Side-chain changes in a minibinder for an ascorbate-specific EIIA component

The starting design was a 94-residue minibinder that rested its first and third helices against the ascorbate-specific PTS system EIIA component of Lacticaseibacillus zeae. All structures and outcomes here were computed, and none came from an assay.

Target: MLGELVTPEMVQLTDRKMNWKEAIRFAAQPLKNFGFIESRYIDAMIEEVEQYGAFIHIGKGIAMPHARPEDGALKVGISILKVANPVLLLGQKEHAVTFFICLSAIDDTTHLKVLAELATFLSDEPSLNRLLAAKSKDEIISLLSRGGD

Starting design: KKKKKKKKKKKKIKKLVKKLIKIFEELIETDSDEIDEDIYEEVDELRKEYKDDEEAFFIIRIVLLALHWRGQDFGPKYEDSDKEKKKIKKKKKK

Predicted starting complex, target first:
Amino acid sequence: MLGELVTPEMVQLTDRKMNWKEAIRFAAQPLKNFGFIESRYIDAMIEEVEQYGAFIHIGKGIAMPHARPEDGALKVGISILKVANPVLLLGQKEHAVTFFICLSAIDDTTHLKVLAELATFLSDEPSLNRLLAAKSKDEIISLLSRGGD
Amino acid sequence: KKKKKKKKKKKKIKKLVKKLIKIFEELIETDSDEIDEDIYEEVDELRKEYKDDEEAFFIIRIVLLALHWRGQDFGPKYEDSDKEKKKIKKKKKK
């Protein structure tokens, strides 16, 4: 399932220095461009962080921005942004992020299956380390398409 | 000694992932307006059990995000009283 959602157009790498709002917009842009979300969904992602803090930072420099389906999710999709320059969520040094995984979901079954696959993949230390060290989108796609062997 | 600790921790993480996958499978099979309170309690027990293990808690955070996200699909956003929300839920469950 991950391999079907993680397509070349959904993966970005950049060495651009960005604040956290810019990074979330940059990370989610492919989902908007390909009709998976409306632009207001990106606004809602940012508002969630402003309201609830850096809770989207799950650790190891990985953040998972999300918003409610009614805020403009149109299809189930994933976009990924790896940044060479760590982004500080809310400007906070303890929330330095190098990897954004944006998820849009309107279907609970598919959403939960994707999250289960991510949890399984990220729980494998060698797979996680390879993902965090990846230097190309092809490498990221290849790692996630194999489902963490 | 380092390798032995690493192997024990990896085994602990595998056990945790199996439990979380079962929770996800149960959530998927529950086609509903109502997530079973037992699922929330099970996740909370895991959160307490692993609260001091950052590598395990990293994975638990993914489930916490999923439950937060899924929970918002089951009721209206409450700008009204919490009593009214509880009343509606009890009626629906009954």

From binder helix 1, F24, L27 and I28 gathered around target L112. Along helix 3, binder F58, I62 and L65 covered a greasy patch around target I58, whose backbone accepted a hydrogen bond from binder R61. Binder W69 lay against target H66 and H111, while salt bridges joined binder E55 to target K60 and binder R70 to target D108. Each round changed the incumbent, the best design so far, and was judged against it.

With K90E in round 1, the binder was predicted to grip the target about the same. This loop position made no steady target contact with either charge, which probably explains the indifference. The starting design stayed.

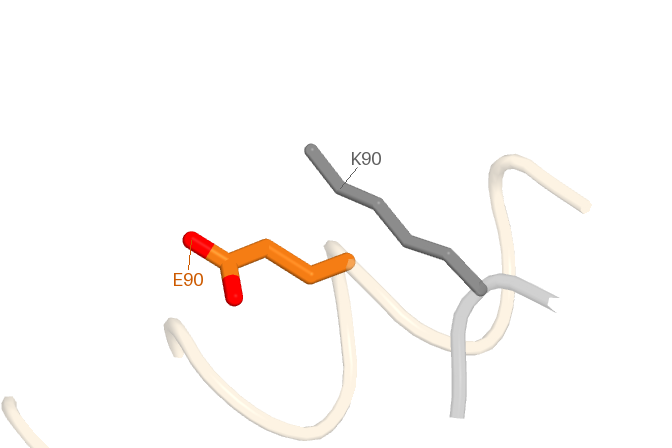
K90E, with the old binder laid onto the new pose, the old side chain gray and the new orange; target residues, blue elsewhere, are too distant to draw. The close-ups each come from a single predicted structure, whose polar contacts are dashed; some don't hold up in repeat predictions, and the text doesn't count them.

Round 2 tried R61M+L65Y, and predicted affinity diminished. Binder R61 had hydrogen-bonded to target I58, and binder L65 had nestled among target F55, I58 and M64. Methionine cannot offer that bond and tyrosine may have crowded the patch, but the variant could not be placed reliably, so both explanations are guesses. The pair was dropped.

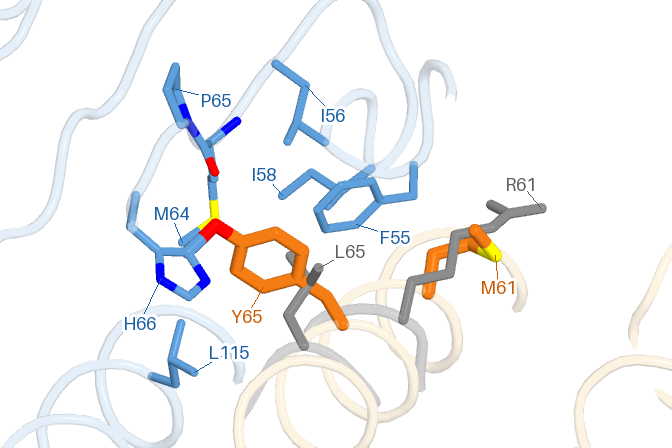
R61M+L65Y near target F55, I58 and M64.

Under F58M+W69Y in round 3, predicted recognition of the target continued unaltered. Methionine kept target I58, K60 and L122 but gave up target G59, I62 and L128. Tyrosine held target H66 and H111 and added the stretch from A67 to P69. Gains and losses may have cancelled, and the incumbent stood.

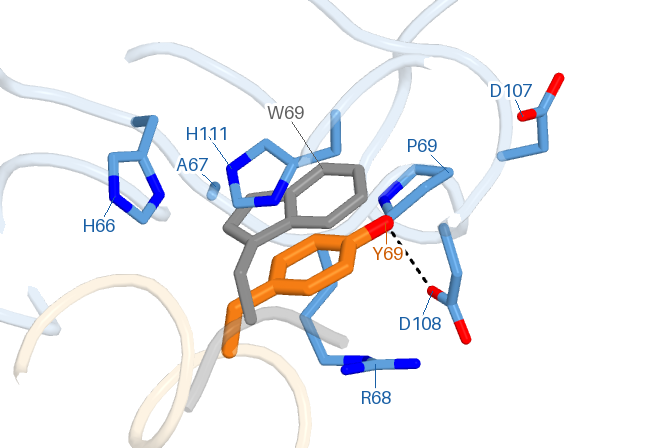
W69Y beside target H66, A67, R68, P69 and H111.

Round 4 brought L20A, predicted to be a better binder than the incumbent. Neither side chain touched the target steadily. Elsewhere, binder W69 gained target D108, while binder F24, I28 and F58 lost target L112, K113 and L128, respectively. A smaller residue might have let helix 1 settle differently, but the contacts do not explain the gain. L20A was carried forward.

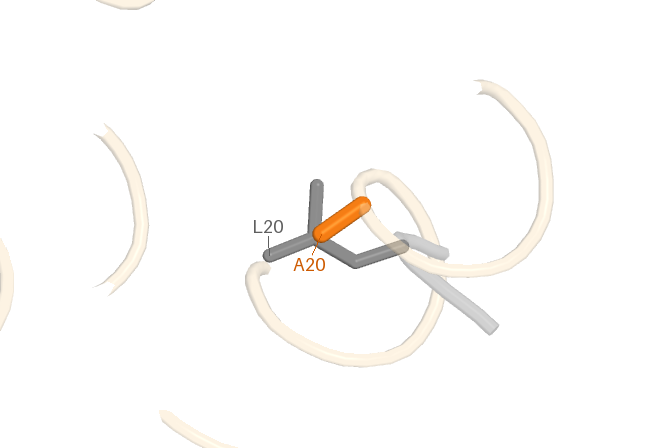
L20A, with no target residue near enough to draw.

With F24L+W69V in round 5, the modelled grip was worse. Leucine kept target A116 but lost L115. Binder W69 had by now spread across target H66, P69, D108 and their neighbors, whereas valine retained only target H111 and a backbone hydrogen bond to target R68. Both changes traded a ring for a smaller side chain, and either could have left surface uncovered. Neither was kept.

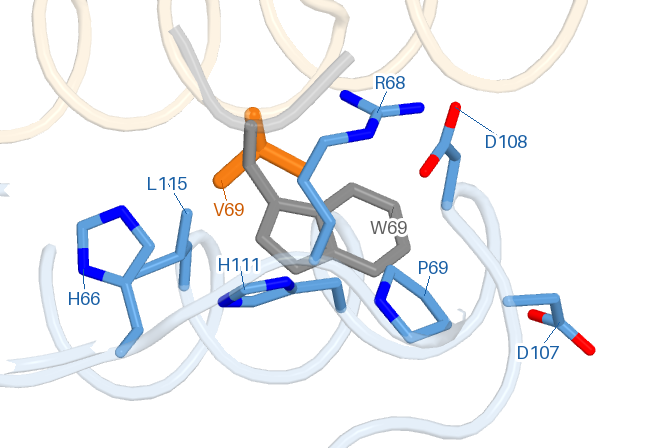
W69V near target H66, R68, D108 and H111.

Round 6 tested W69F+D73E, and predicted affinity was retained. Phenylalanine stayed with target H66 and H111 but exchanged the D108 side of the site for target E48 and F55. The longer E73 on the binder reached target Y52. A smaller aromatic ring seemed acceptable at position 69, though the incumbent was not displaced.

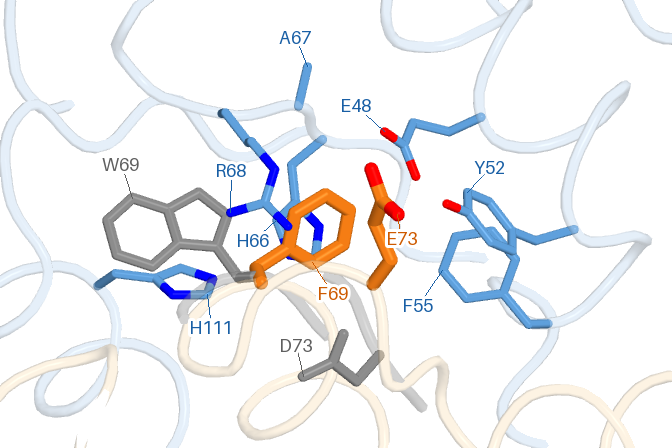
W69F+D73E among target E48, Y52, F55, H66 and H111.

Under I59K+P76M in round 7, predicted recognition deteriorated sharply. Binder I59 had leaned on target S123, and binder P76 on target Y52. No trustworthy pose emerged for the variant. Lysine may have put a charge in a sheltered spot, or losing proline may have loosened the loop. Both changes were discarded.

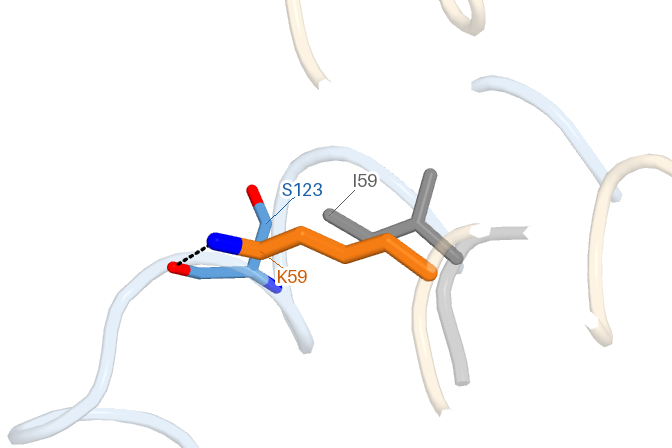
I59K next to target S123.

Round 8 returned to F58M+W69Y, now alongside L20A, and the model favored it over the incumbent. In this background binder F58 had touched only target I58 and L122, and the flexible methionine added target G59, K60 and L128. Tyrosine lay against target E48, F55 and H111 and hydrogen-bonded to the backbone of target H66 and R68. Both changes were adopted, with the credit undivided. The contrast with round 3 suggests that a change's value depends on the design receiving it.

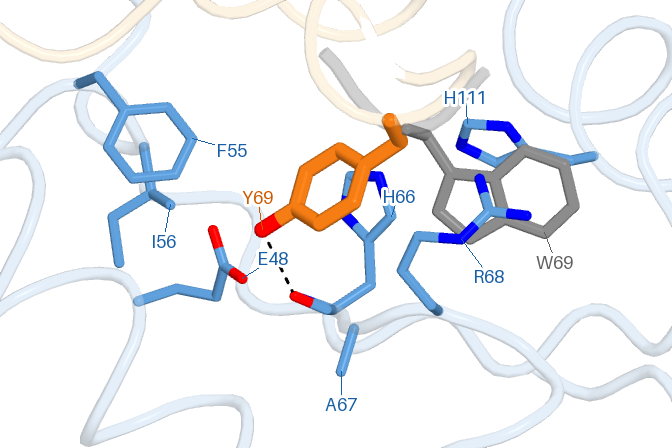
W69Y among target E48, F55, H66, R68 and H111.

With F24D+P76S in round 9, the binder was expected to grip far worse. Binder F24 had covered target L112, L115 and A116, a nonpolar surface ill suited to a carboxylate, and binder P76 had met target Y52. The new pose was too uncertain to read. Since round 7 also removed this proline, its loss could have contributed both times. The incumbent remained.

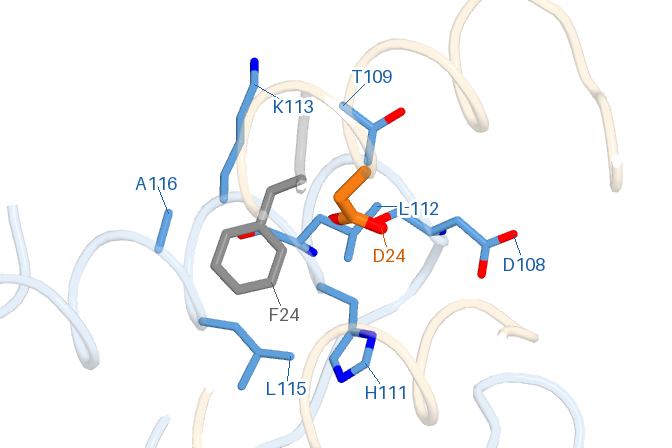
F24D, with the variant laid onto the earlier pose, near target L112, L115 and A116.

Round 10 introduced R61P+L65D, and predicted affinity fell steeply. Proline still touched target I58 but made no hydrogen bond there, and it tends to disrupt helices. Aspartate hydrogen-bonded to target H66 but abandoned target F55 and I56, placing a charge where leucine had covered greasy surface. Either could account for the fall, and neither was kept.

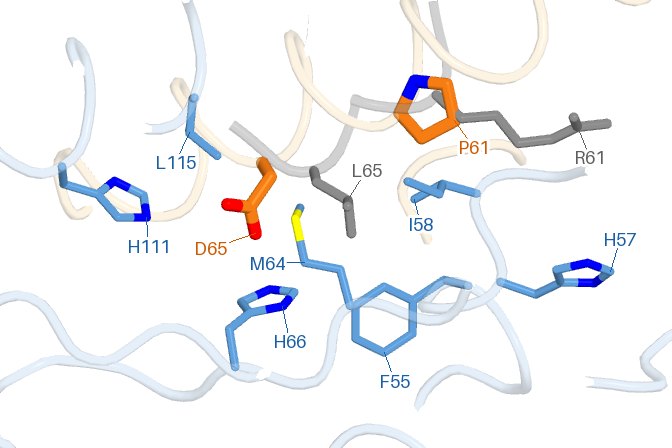
R61P+L65D near target F55, I58, M64 and H66.

Under Y69F+D82L in round 11, computed recognition held steady. Phenylalanine kept the same neighbors as tyrosine but lost the hydrogen bond to the backbone of target H66, and binder position 82 stayed clear of the target. The ring therefore seemed to matter more than its hydroxyl. The incumbent kept its place.

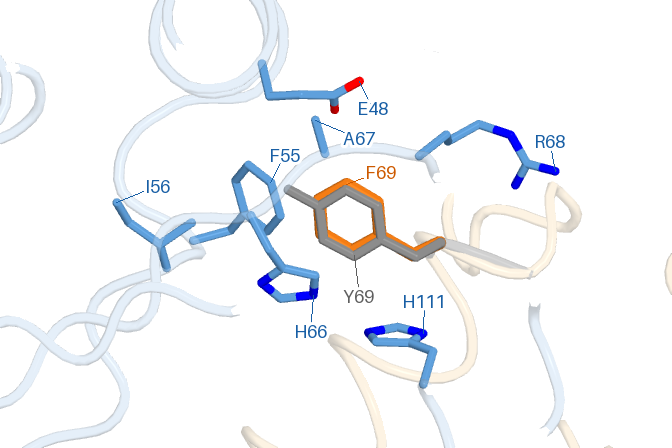
Y69F beside target E48, F55, H66 and H111.

Round 12 offered E55Q, predicted to be on par with the incumbent. Binder E55 had sat close to the like charge of target E125. Neutral glutamine removed that repulsion, hydrogen-bonded to the backbone of target L122 and S123, and touched target L128. Tidier chemistry brought no clear gain, and the change was set aside.

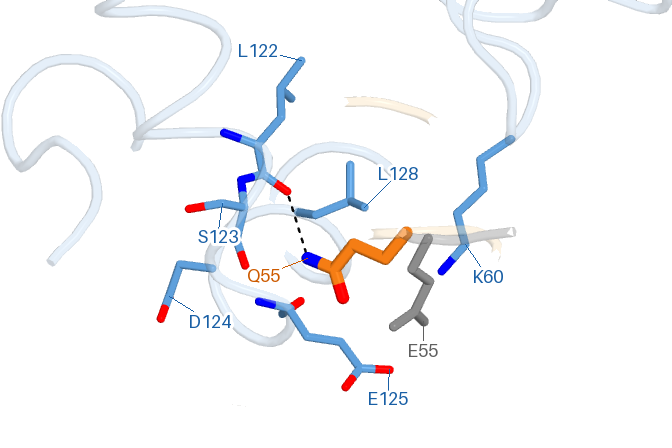
E55Q near target L122, S123, E125 and L128.

With R61N+Y69H in round 13, the predicted grip weakened. Asparagine preserved the contact and hydrogen bond with target I58. Histidine found a hydrogen bond to target D108 but let go of target E48, F55, H66 and A67. That lost coverage is a plausible cause, although the shorter residue at binder position 61 cannot be cleared. Both were dropped.

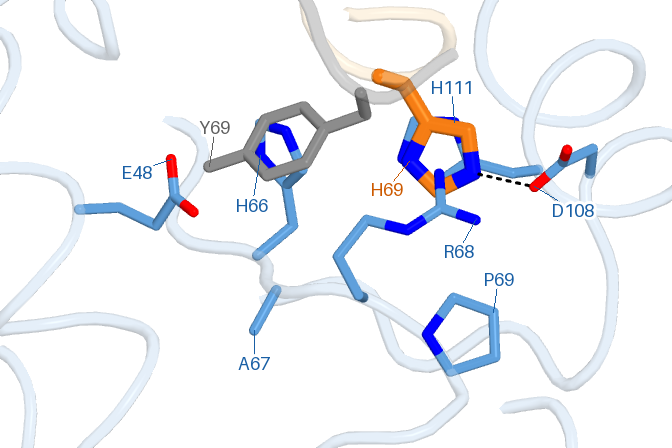
Y69H near target H66, R68, D108 and H111.

Round 14 combined E55H+R70L, and predicted affinity improved. Histidine replaced the acid near target E125, hydrogen-bonded to the backbone of target L122 and S123, and rested against target L128. Leucine surrendered the salt bridge to target D108 but stayed in contact with it and reached target L112. Glutamine had made the same backbone bonds without benefit, so the histidine ring, the leucine's nonpolar contact, or both may have been responsible. The pair entered the incumbent.

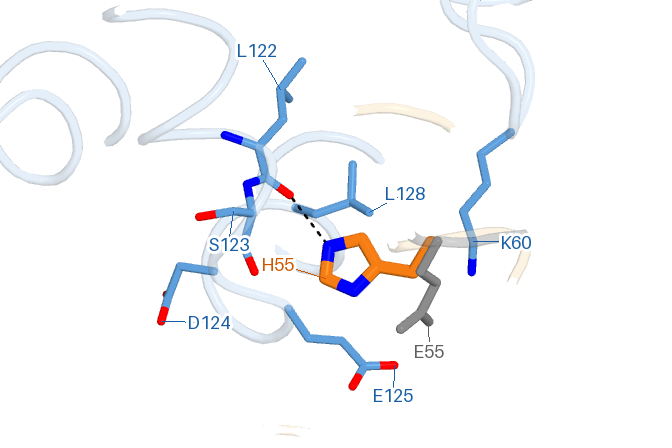
E55H beside target L122, S123, E125 and L128.

Under L27I+I59F in round 15, modelled recognition deteriorated. Isoleucine firmed up a glancing contact with target L112, and phenylalanine added target L122 to A119 and S123. However, binder H55 and R61 lost their hydrogen bonds to target S123 and I58, and binder I62 left target L115. The bulky ring may have nudged helix 3 out of place. Neither change survived.

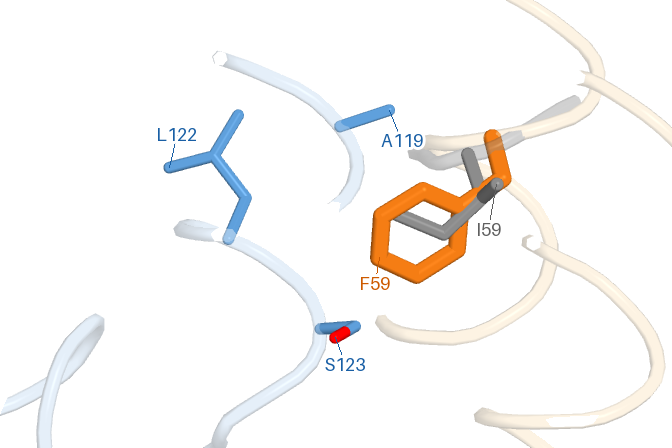
I59F against target A119, L122 and S123.

Round 16 tried Y78W, computed to be level with the incumbent. Neither ring at this binder loop position made steady target contact. The hydrogen bond from binder R61 to target I58 disappeared without evident cost, suggesting that it was not essential. The incumbent stayed.

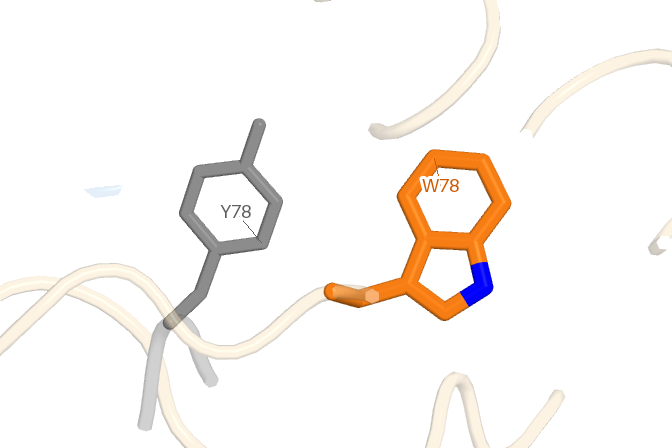
Y78W, with the old binder laid onto the new pose and no target residue close enough to draw.

With F24T+I62L in round 17, the predicted grip was much worse. Threonine touched target L112 but lost L115 and A116, while leucine kept target I58 and A119 and swapped L115 for L118. Both positions thus withdrew from target L115, which may explain the size of the drop. The pair was rejected.

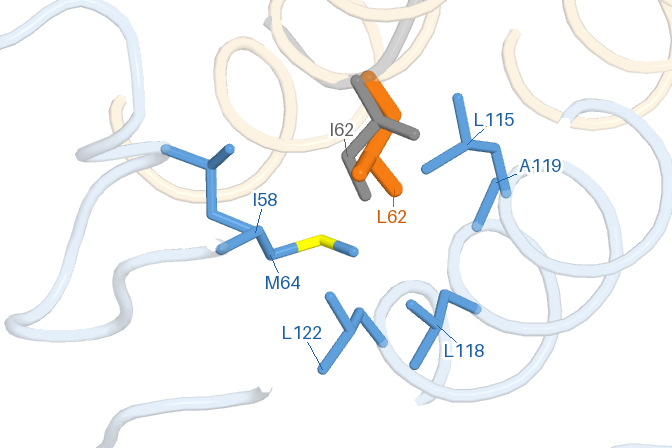
I62L among target I58, L115, L118 and A119.

The best design was the incumbent from round 14, carrying L20A+E55H+F58M+W69Y+R70L. It had a confidently modelled interface and was predicted to bind far better than the start.

Final design: KKKKKKKKKKKKIKKLVKKAIKIFEELIETDSDEIDEDIYEEVDELRKEYKDDEHAFMIIRIVLLALHYLGQDFGPKYEDSDKEKKKIKKKKKK

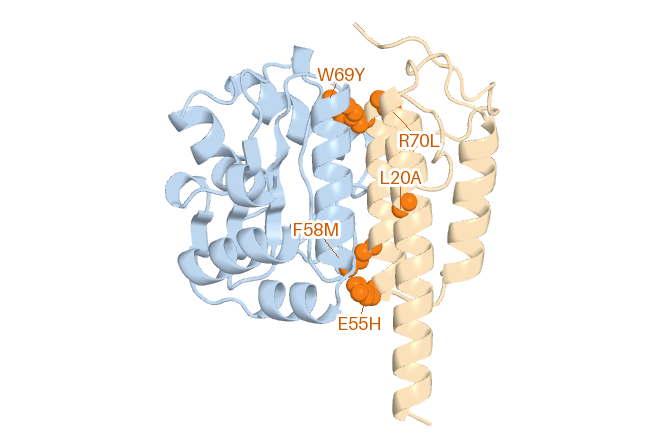
The final complex, with the target pale blue, the binder pale orange and side chains that differ from the start as orange spheres.

The predictions favored nonpolar cover over the target helix bearing L112, L115, A116 and A119, supplied by binder F24, I28, I59, I62 and L70. They also favored methionine and leucine at binder positions 58 and 65 around target I58, with R61 alongside. Binder position 69, next to target H111, did best with a large aromatic: tyrosine, phenylalanine and tryptophan all served, whereas variants with valine or histidine fared worse. Near target E125 the favored design had histidine at binder position 55, although removing the acid was not enough by itself. Away from the interface, alanine at binder position 20 helped for unclear reasons, while changes at 78, 82 and 90 seemed immaterial.

The predictions argued against shrinking binder F24, placing charges at binder positions 24, 59 or 65, adding bulk at 59 or 65, putting proline into helix 3, and removing binder P76. Each of these warnings came from paired changes, so the share owed to any single residue remains an inference.